The starting design was a 72-residue minibinder modelled against a STAS/SEC14 domain-containing protein from Cyanophyceae, with its first and third helices lying on a largely helical target surface.

Target sequence: MLKTFHRGRHLIWYDDILRDTRQLLKVINELSDADLGQFIEGALLVRARRRAPALPSEETALLLEINQGIPTDLRDRYQGLLEKRDEGALTDAEYAELLESNEQIEAIGVKRIEALAELATIRQVPLLKLMEDLGIQSPGVRS

Starting binder: RITLREVLEYLFNEYINNFGSSEEKRKEYEKMLEEVKEIALEIFDDDGDEDEDISPKQAKKIIRIFARLLRR

Modelled complex:
Amino acid sequence: MLKTFHRGRHLIWYDDILRDTRQLLKVINELSDADLGQFIEGALLVRARRRAPALPSEETALLLEINQGIPTDLRDRYQGLLEKRDEGALTDAEYAELLESNEQIEAIGVKRIEALAELATIRQVPLLKLMEDLGIQSPGVRS
Amino acid sequence: RITLREVLEYLFNEYINNFGSSEEKRKEYEKMLEEVKEIALEIFDDDGDEDEDISPKQAKKIIRIFARLLRR
């Protein structure tokens, strides 16, 4: 008597067999050599996933976003413009450049805090703890 | 979710790391972040303090306010 397997993976044949190791081994012993090889490879993959702490792909994307930072050219130009402003030497064109650079840095910060907040939620930790774990701490704060 | 204090600490650490670690700059950022805190508490129209949760939209506004003060 043959039972149909559900394509949605909601129900598999003989669920009780998968929970009884002795029963499972009897089923495995009846496999062809090719099917047995496939089963062994699949079991090794399950074991490897259990042993290796894999970062979820969502966490990987968030970590990449968090680590991007401010491009070196943008950071250096913005700082130079701020120093020139403090000396009172900024031209109208340089002030427009300061405003544009400031908007770009603001946008980077907004994206970064969003990624940090989402990752903190996934890991169920406070934001400041996450920042400490990732090494995002001011050197002056860590005396 | 996140708190006002956490966003202010984020901004402090980020700007010190990117733009300077001198004592003068650190004090400048601390003073500006106190201004941001006062403005944020007034704008959010709540009786809370810096340790209450804020929305992502509020966090973005805090970052924008700080950026505006820095370039003034």

Binder helix 1 ran from target L127 and L128, past I113 and R112, to a patch around R75 and Y78. Helix 3 lay along target E114, V110, E106 and N102, and the chain ended near target R85. All structures and binding changes described here are model predictions, not experimental observations.

## Trial 1: E6F

Binder E6, in helix 1, rested against target L127 and L128 and hydrogen-bonded to the L127 backbone. E6F was predicted to make a far poorer binder than the starting design, and no reliable complex emerged. Phenylalanine might seem suited to these leucines, but it cannot make that hydrogen bond, which probably mattered.

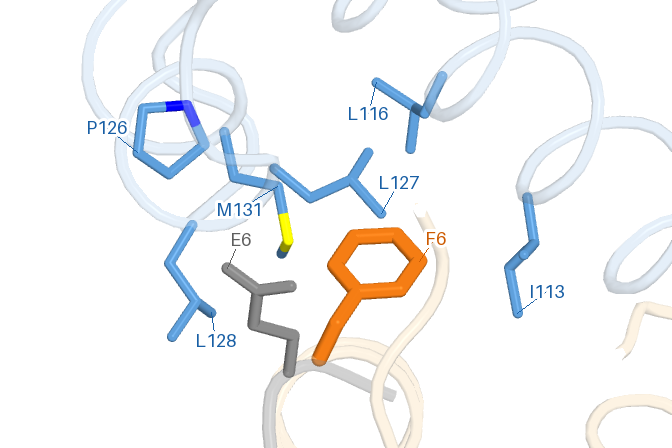
E6F beside target L127, L128 and M131, with the old side chain gray, the new one orange and target residues blue. Only one of the repeated predictions is pictured each time, with dashes for its possible hydrogen bonds; some don't hold up in repeat predictions, and the text doesn't count them.

## Trial 2: R72L

The binder's last residue, R72, hydrogen-bonded through its backbone to target R85. With R72L, predicted binding weakened sharply, and the model could not place the binder with confidence. Leucine keeps the same backbone, so that contact does not explain the loss.

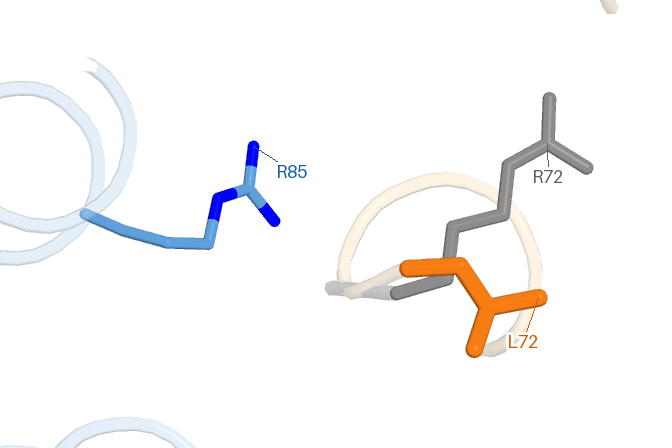
R72L with target R85.

## Trial 3: F19W

Binder F19, in helix 1, sat among target I70, R75, Y78 and I105, with its backbone hydrogen-bonded to Q79. In the model, F19W left the binder worse at binding. Tryptophan kept R75, Y78 and the hydrogen bond and leaned on Q79, but lost I70 and I105; binder N18 also lost I70. The larger ring apparently could not sit against the isoleucines as phenylalanine had.

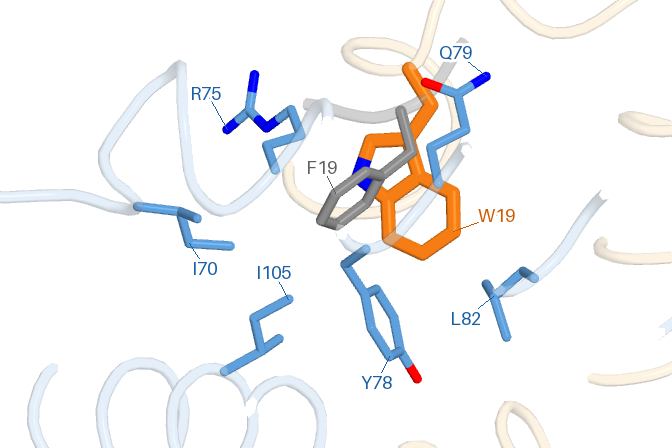
F19W among target I70, R75, Y78, Q79 and I105.

## Trial 4: E6I/R64E

This trial changed binder E6, the partner of target L127 and L128, and helix 3 residue R64, which formed a salt bridge with target E106. The computed outcome was strongly negative for binding, with no dependable pose. Isoleucine gives up the hydrogen bond to L127, while E64 would face a like charge. Either could have been responsible.

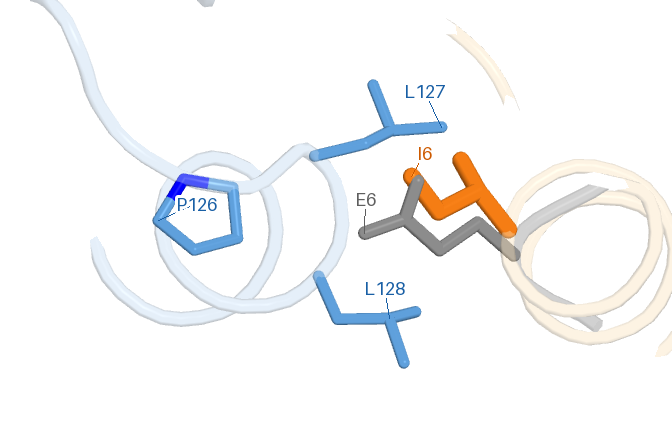
E6I near target P126, L127 and L128, with the variant laid onto the earlier pose.

## Trial 5: N13G/E14I

In helix 1, binder N13 touched target Q137 and S138 and hydrogen-bonded to the S138 backbone, while E14 paired with target R112. N13G/E14I was predicted to reduce affinity greatly, and the binder's placement became uncertain. Glycine tends to loosen a helix and isoleucine cannot form a salt bridge, so both changes were plausible culprits.

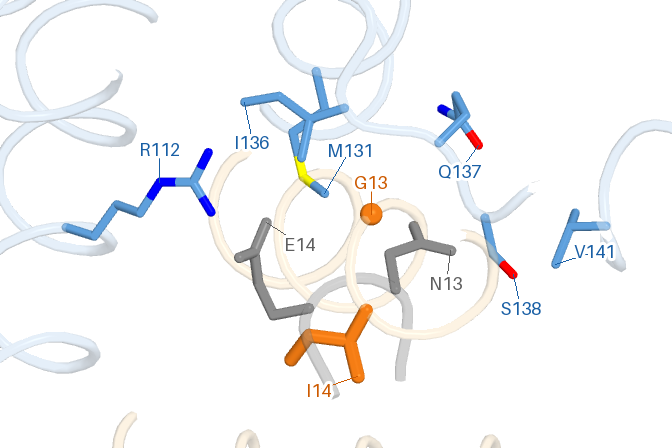
N13G/E14I near target R112, Q137 and S138, superimposed on the earlier pose.

## Trial 6: Y10W/L70P

Binder Y10, in helix 1, nestled against target R112, I113, L116 and M131, and the backbone of L70, in helix 3, hydrogen-bonded to target R85. The Y10W/L70P variant was predicted to be a much poorer binder and had no trustworthy pose. Tryptophan may have crowded its site, or proline may have distorted the end of helix 3.

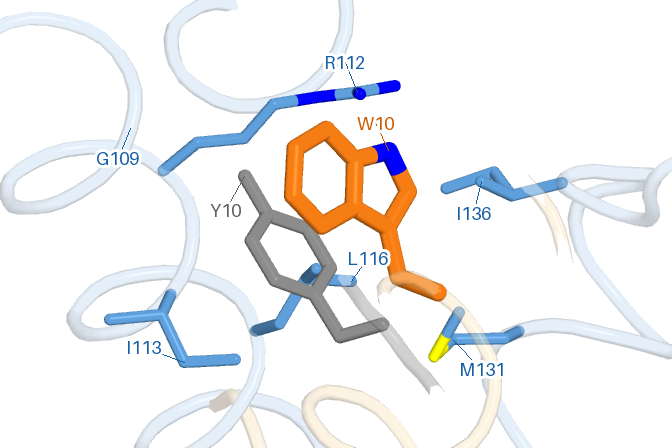
Y10W near target R112, I113, L116 and M131, with the variant placed on the earlier pose.

## Trial 7: E6K/Y10A

These changes lay a turn apart on binder helix 1, where E6 met target L127 and L128 and Y10 covered the patch around I113 and M131. With E6K/Y10A, modelled binding fell steeply, leaving no convincing complex. Lysine cannot accept a backbone hydrogen bond as glutamate can, and alanine would leave the hydrophobic patch largely uncovered. Their effects could not be separated.

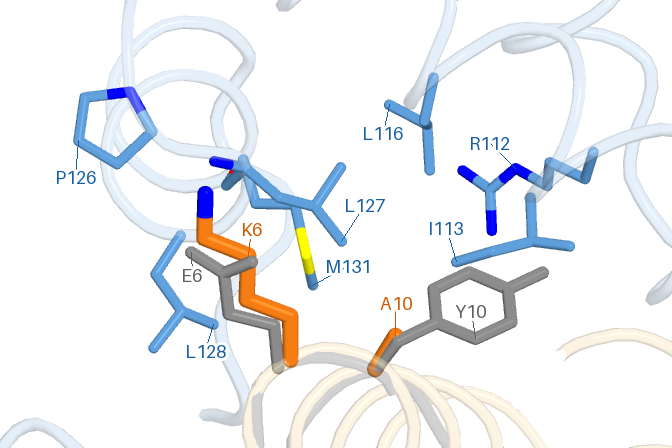
E6K/Y10A near target I113, L116, L127, L128 and M131, overlaid on the earlier pose.

## Trial 8: E14P

Binder E14 supplied the salt bridge to target R112. In the model, E14P left the binder far worse at binding, without a settled position. Proline removes the charge and disrupts helical hydrogen bonding, and both effects probably contributed.

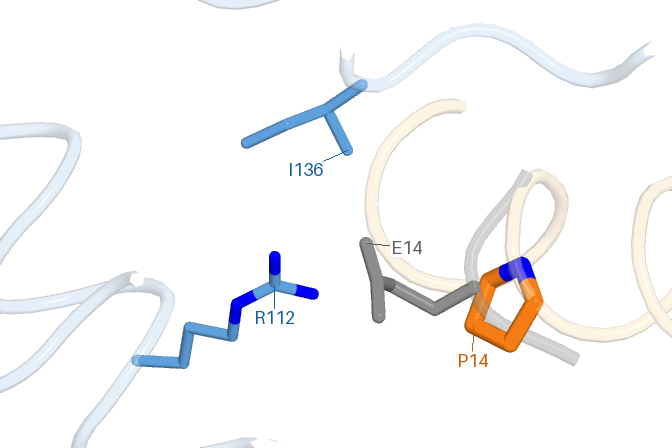
E14P near target R112 and I136, with the variant laid onto the earlier pose.

## Trial 9: N13P/K60R

Binder N13 lay against the target loop at Q137 and S138, while K60, in helix 3, touched target V110 and paired with E114. The computed effect of N13P/K60R was heavily negative, and no reliable pose was found. Arginine preserves the charge, making proline within helix 1 the likelier cause, though neither was tested alone.

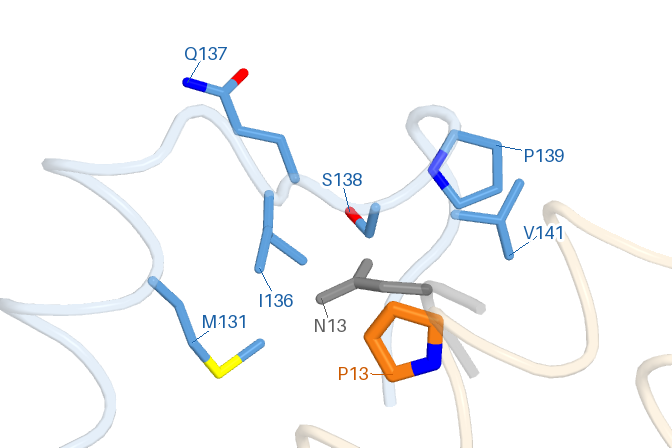
N13P beside target I136, Q137, S138 and P139.

## Trial 10: R68H

Binder R68, in helix 3, only grazed target N102. R68H was predicted to lower affinity drastically, and the model lost confidence in the complex. So marginal a contact does not account for this. Histidine's weaker helix preference is one possible explanation.

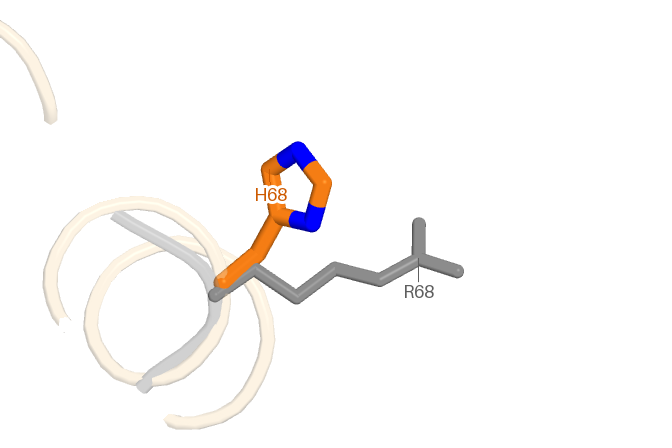
R68H, with no target residue close enough to be drawn.

## Trial 11: F19L

This change returned to binder F19, whose ring lay among target I70, R75, Y78 and I105. The F19L variant was predicted to bind far more poorly and could not be placed reliably. Together with F19W, this suggested a site sensitive to size and shape, with leucine offering too little flat surface and tryptophan too much bulk.

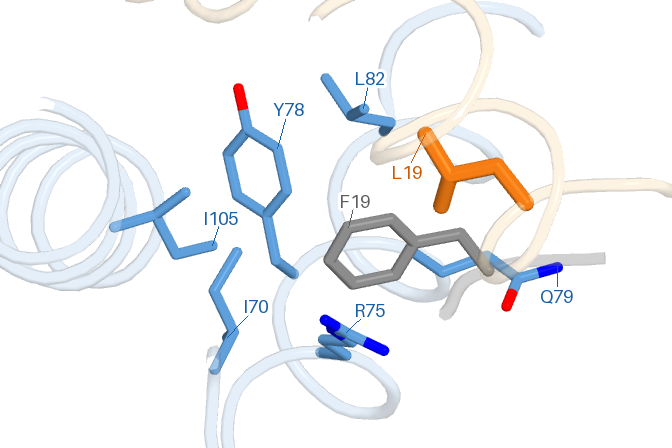
F19L among target I70, R75, Y78 and I105.

## Trial 12: R72E

Binder R72 held the chain's end to target R85 through its backbone. With R72E, predicted binding weakened. Glutamate only brushed R85, and the hydrogen bond disappeared despite the opposite charges. Since leucine had also fared poorly, arginine may help position the terminus, though the contacts do not show how.

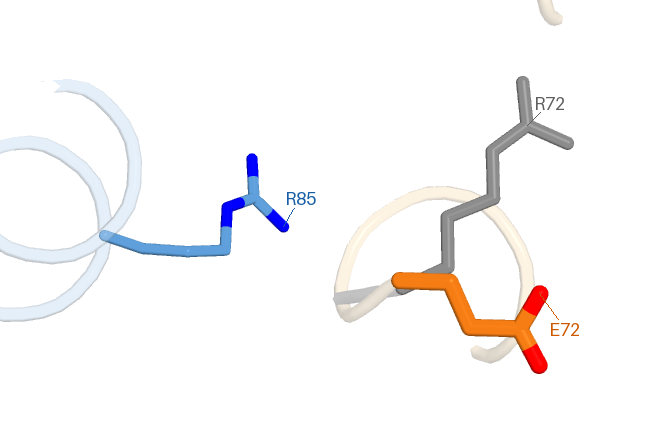
R72E with target R85.

## Trial 13: A67M

Binder A67, in helix 3, touched target E106 and hydrogen-bonded through its backbone to N102. In the model, A67M left the binder better at binding, and this variant replaced the starting design as the current lead.

Methionine kept both interactions and added packing against target N102 and I105. Binder R64 also reached target V110, although N18 and F19 lost target I70. The long, flexible side chain probably filled space that alanine had left empty.

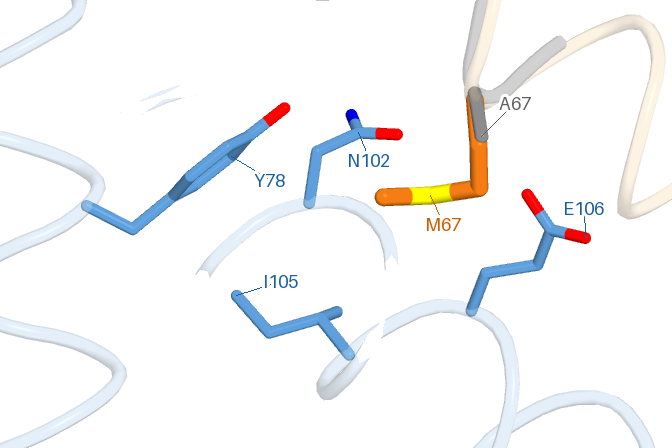
A67M beside target Y78, N102, I105 and E106.

## Trial 14: Y10F/N13V

In the current lead, binder Y10 touched target I113, L116 and M131, and N13 touched Q137. The computed outcome of Y10F/N13V was positive for binding, and both changes joined A67M in the current lead.

F10 kept tyrosine's contacts and added target G109 and R112, while V13 reached M131 and I136 as well as Q137. Binder V7 picked up target I113, and N18 and F19 regained I70. Helix 3 gave a little back, as binder I63, R64 and L70 lost target G109, V110 and L82, respectively. Less polar side chains probably suited the hydrophobic surface around M131, but neither change can be credited alone.

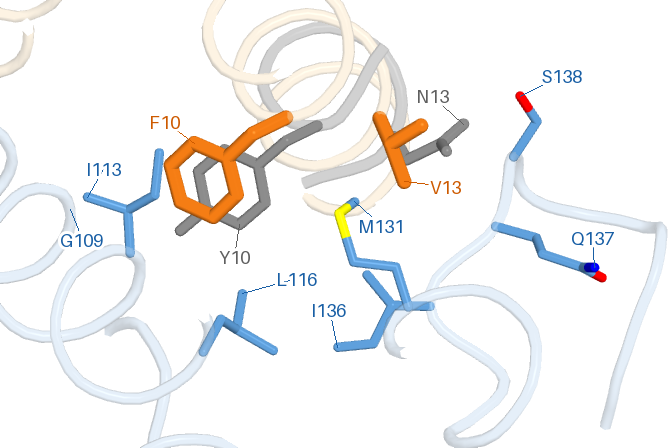
Y10F/N13V against target G109, I113, L116, M131, I136 and Q137.

## Trial 15: E28R

Binder E28, in helix 2, had no lasting contact with the target. E28R was predicted to leave affinity about the same, and it was not kept. The arginine formed a salt bridge with target D86, while binder K25 switched from D86 to target E83. Such peripheral charge pairs probably gain little over contact with water.

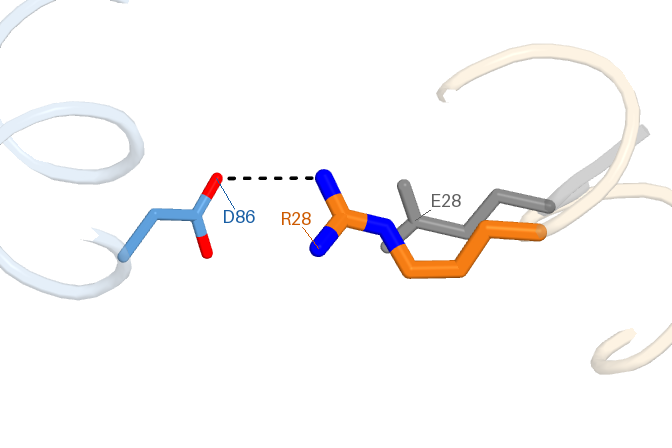
E28R with target D86.

## Trial 16: E14K

In the current lead, binder E14 lay against target R112 and formed a salt bridge with it. E14K was predicted to give a far poorer binder, with no credible pose. Lysine would put like charges together. Every replacement tried here had removed the acid and fared badly, suggesting that the pairing mattered.

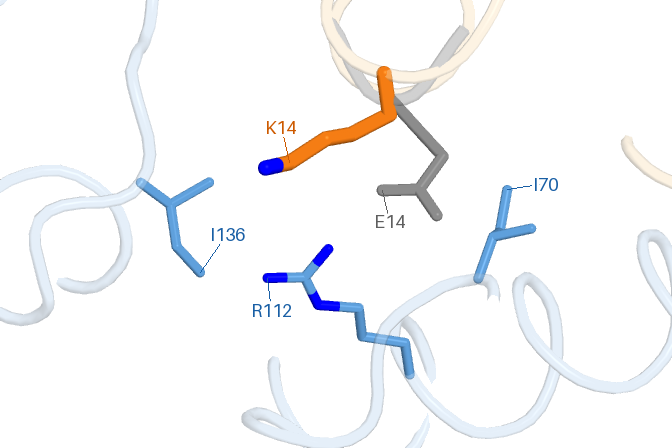
E14K near target I70, R112 and I136.

## Trial 17: I63V

Binder I63, in helix 3, rested on target V110. With I63V, predicted binding held about steady, and the current lead was unchanged. Valine touched target G109, V110 and I113, binder K60 regained its salt bridge to E114, and R64 reached V110. Meanwhile, binder V7, F10 and F19 lost target I113, G109 and I70, respectively. The gains on helix 3 seemed to offset the losses on helix 1.

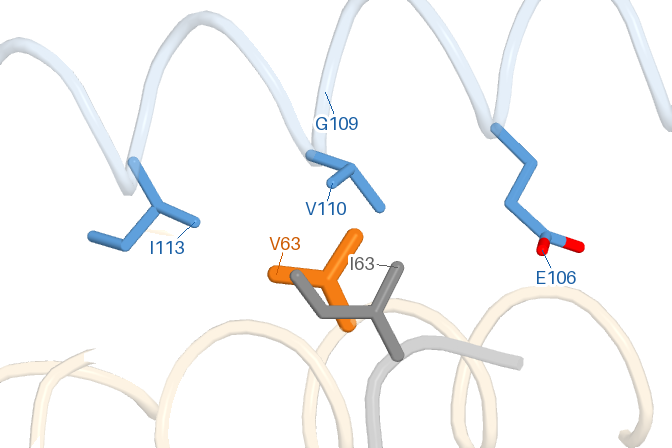
I63V beside target G109, V110 and I113.

## Trial 18: I16M/K25M

Binder I16, in helix 1, touched target P139, and K25, in helix 2, paired with target D86. In the model, I16M/K25M left the binder about equally good at binding, and the pair was not adopted. M16 still met P139, while M25 made no persistent contact. The salt bridge appeared dispensable, unless M16 compensated for its loss.

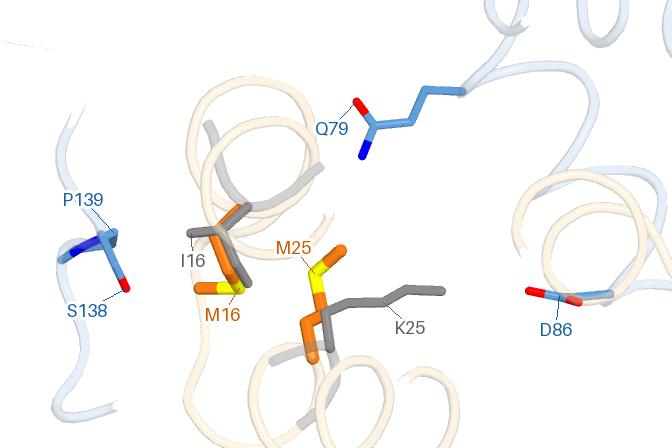
I16M/K25M near target Q79, D86, S138 and P139.

## The resulting design

The best design came from trial 14 and carried Y10F/N13V/A67M. It had a confidently modelled interface and was predicted to bind far better than the start.

Final binder: RITLREVLEFLFVEYINNFGSSEEKRKEYEKMLEEVKEIALEIFDDDGDEDEDISPKQAKKIIRIFMRLLRR

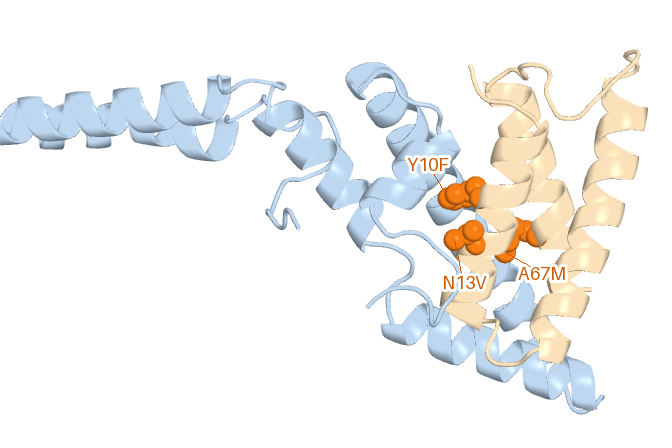
The final complex, with the target pale blue, the binder pale orange and the side chains that differ from the start as orange spheres.

## What this target wants

The predictions favor fuller hydrophobic packing from binder helices 1 and 3. Methionine at binder position 67 reached target I105, and was the only change to improve predicted binding by itself. Phenylalanine at 10 and valine at 13, as a pair, suited the surface formed by target I113, L116, M131 and I136. Position 19 preferred phenylalanine against target I70, R75 and Y78, while 63 accepted isoleucine or valine against V110.

Around that packing, the predictions favor keeping binder E14 opposite target R112, E6 beside L127 and L128, and the arginines at 68 and 72, whose roles were unclear. Binder R64 opposite target E106 also seems worth keeping, although it was never changed alone. The predictions argue against prolines in the contacting helices, reversed interface charges, and much larger or smaller side chains at 10 and 19. Extra charge pairing from helix 2 brought no evident benefit.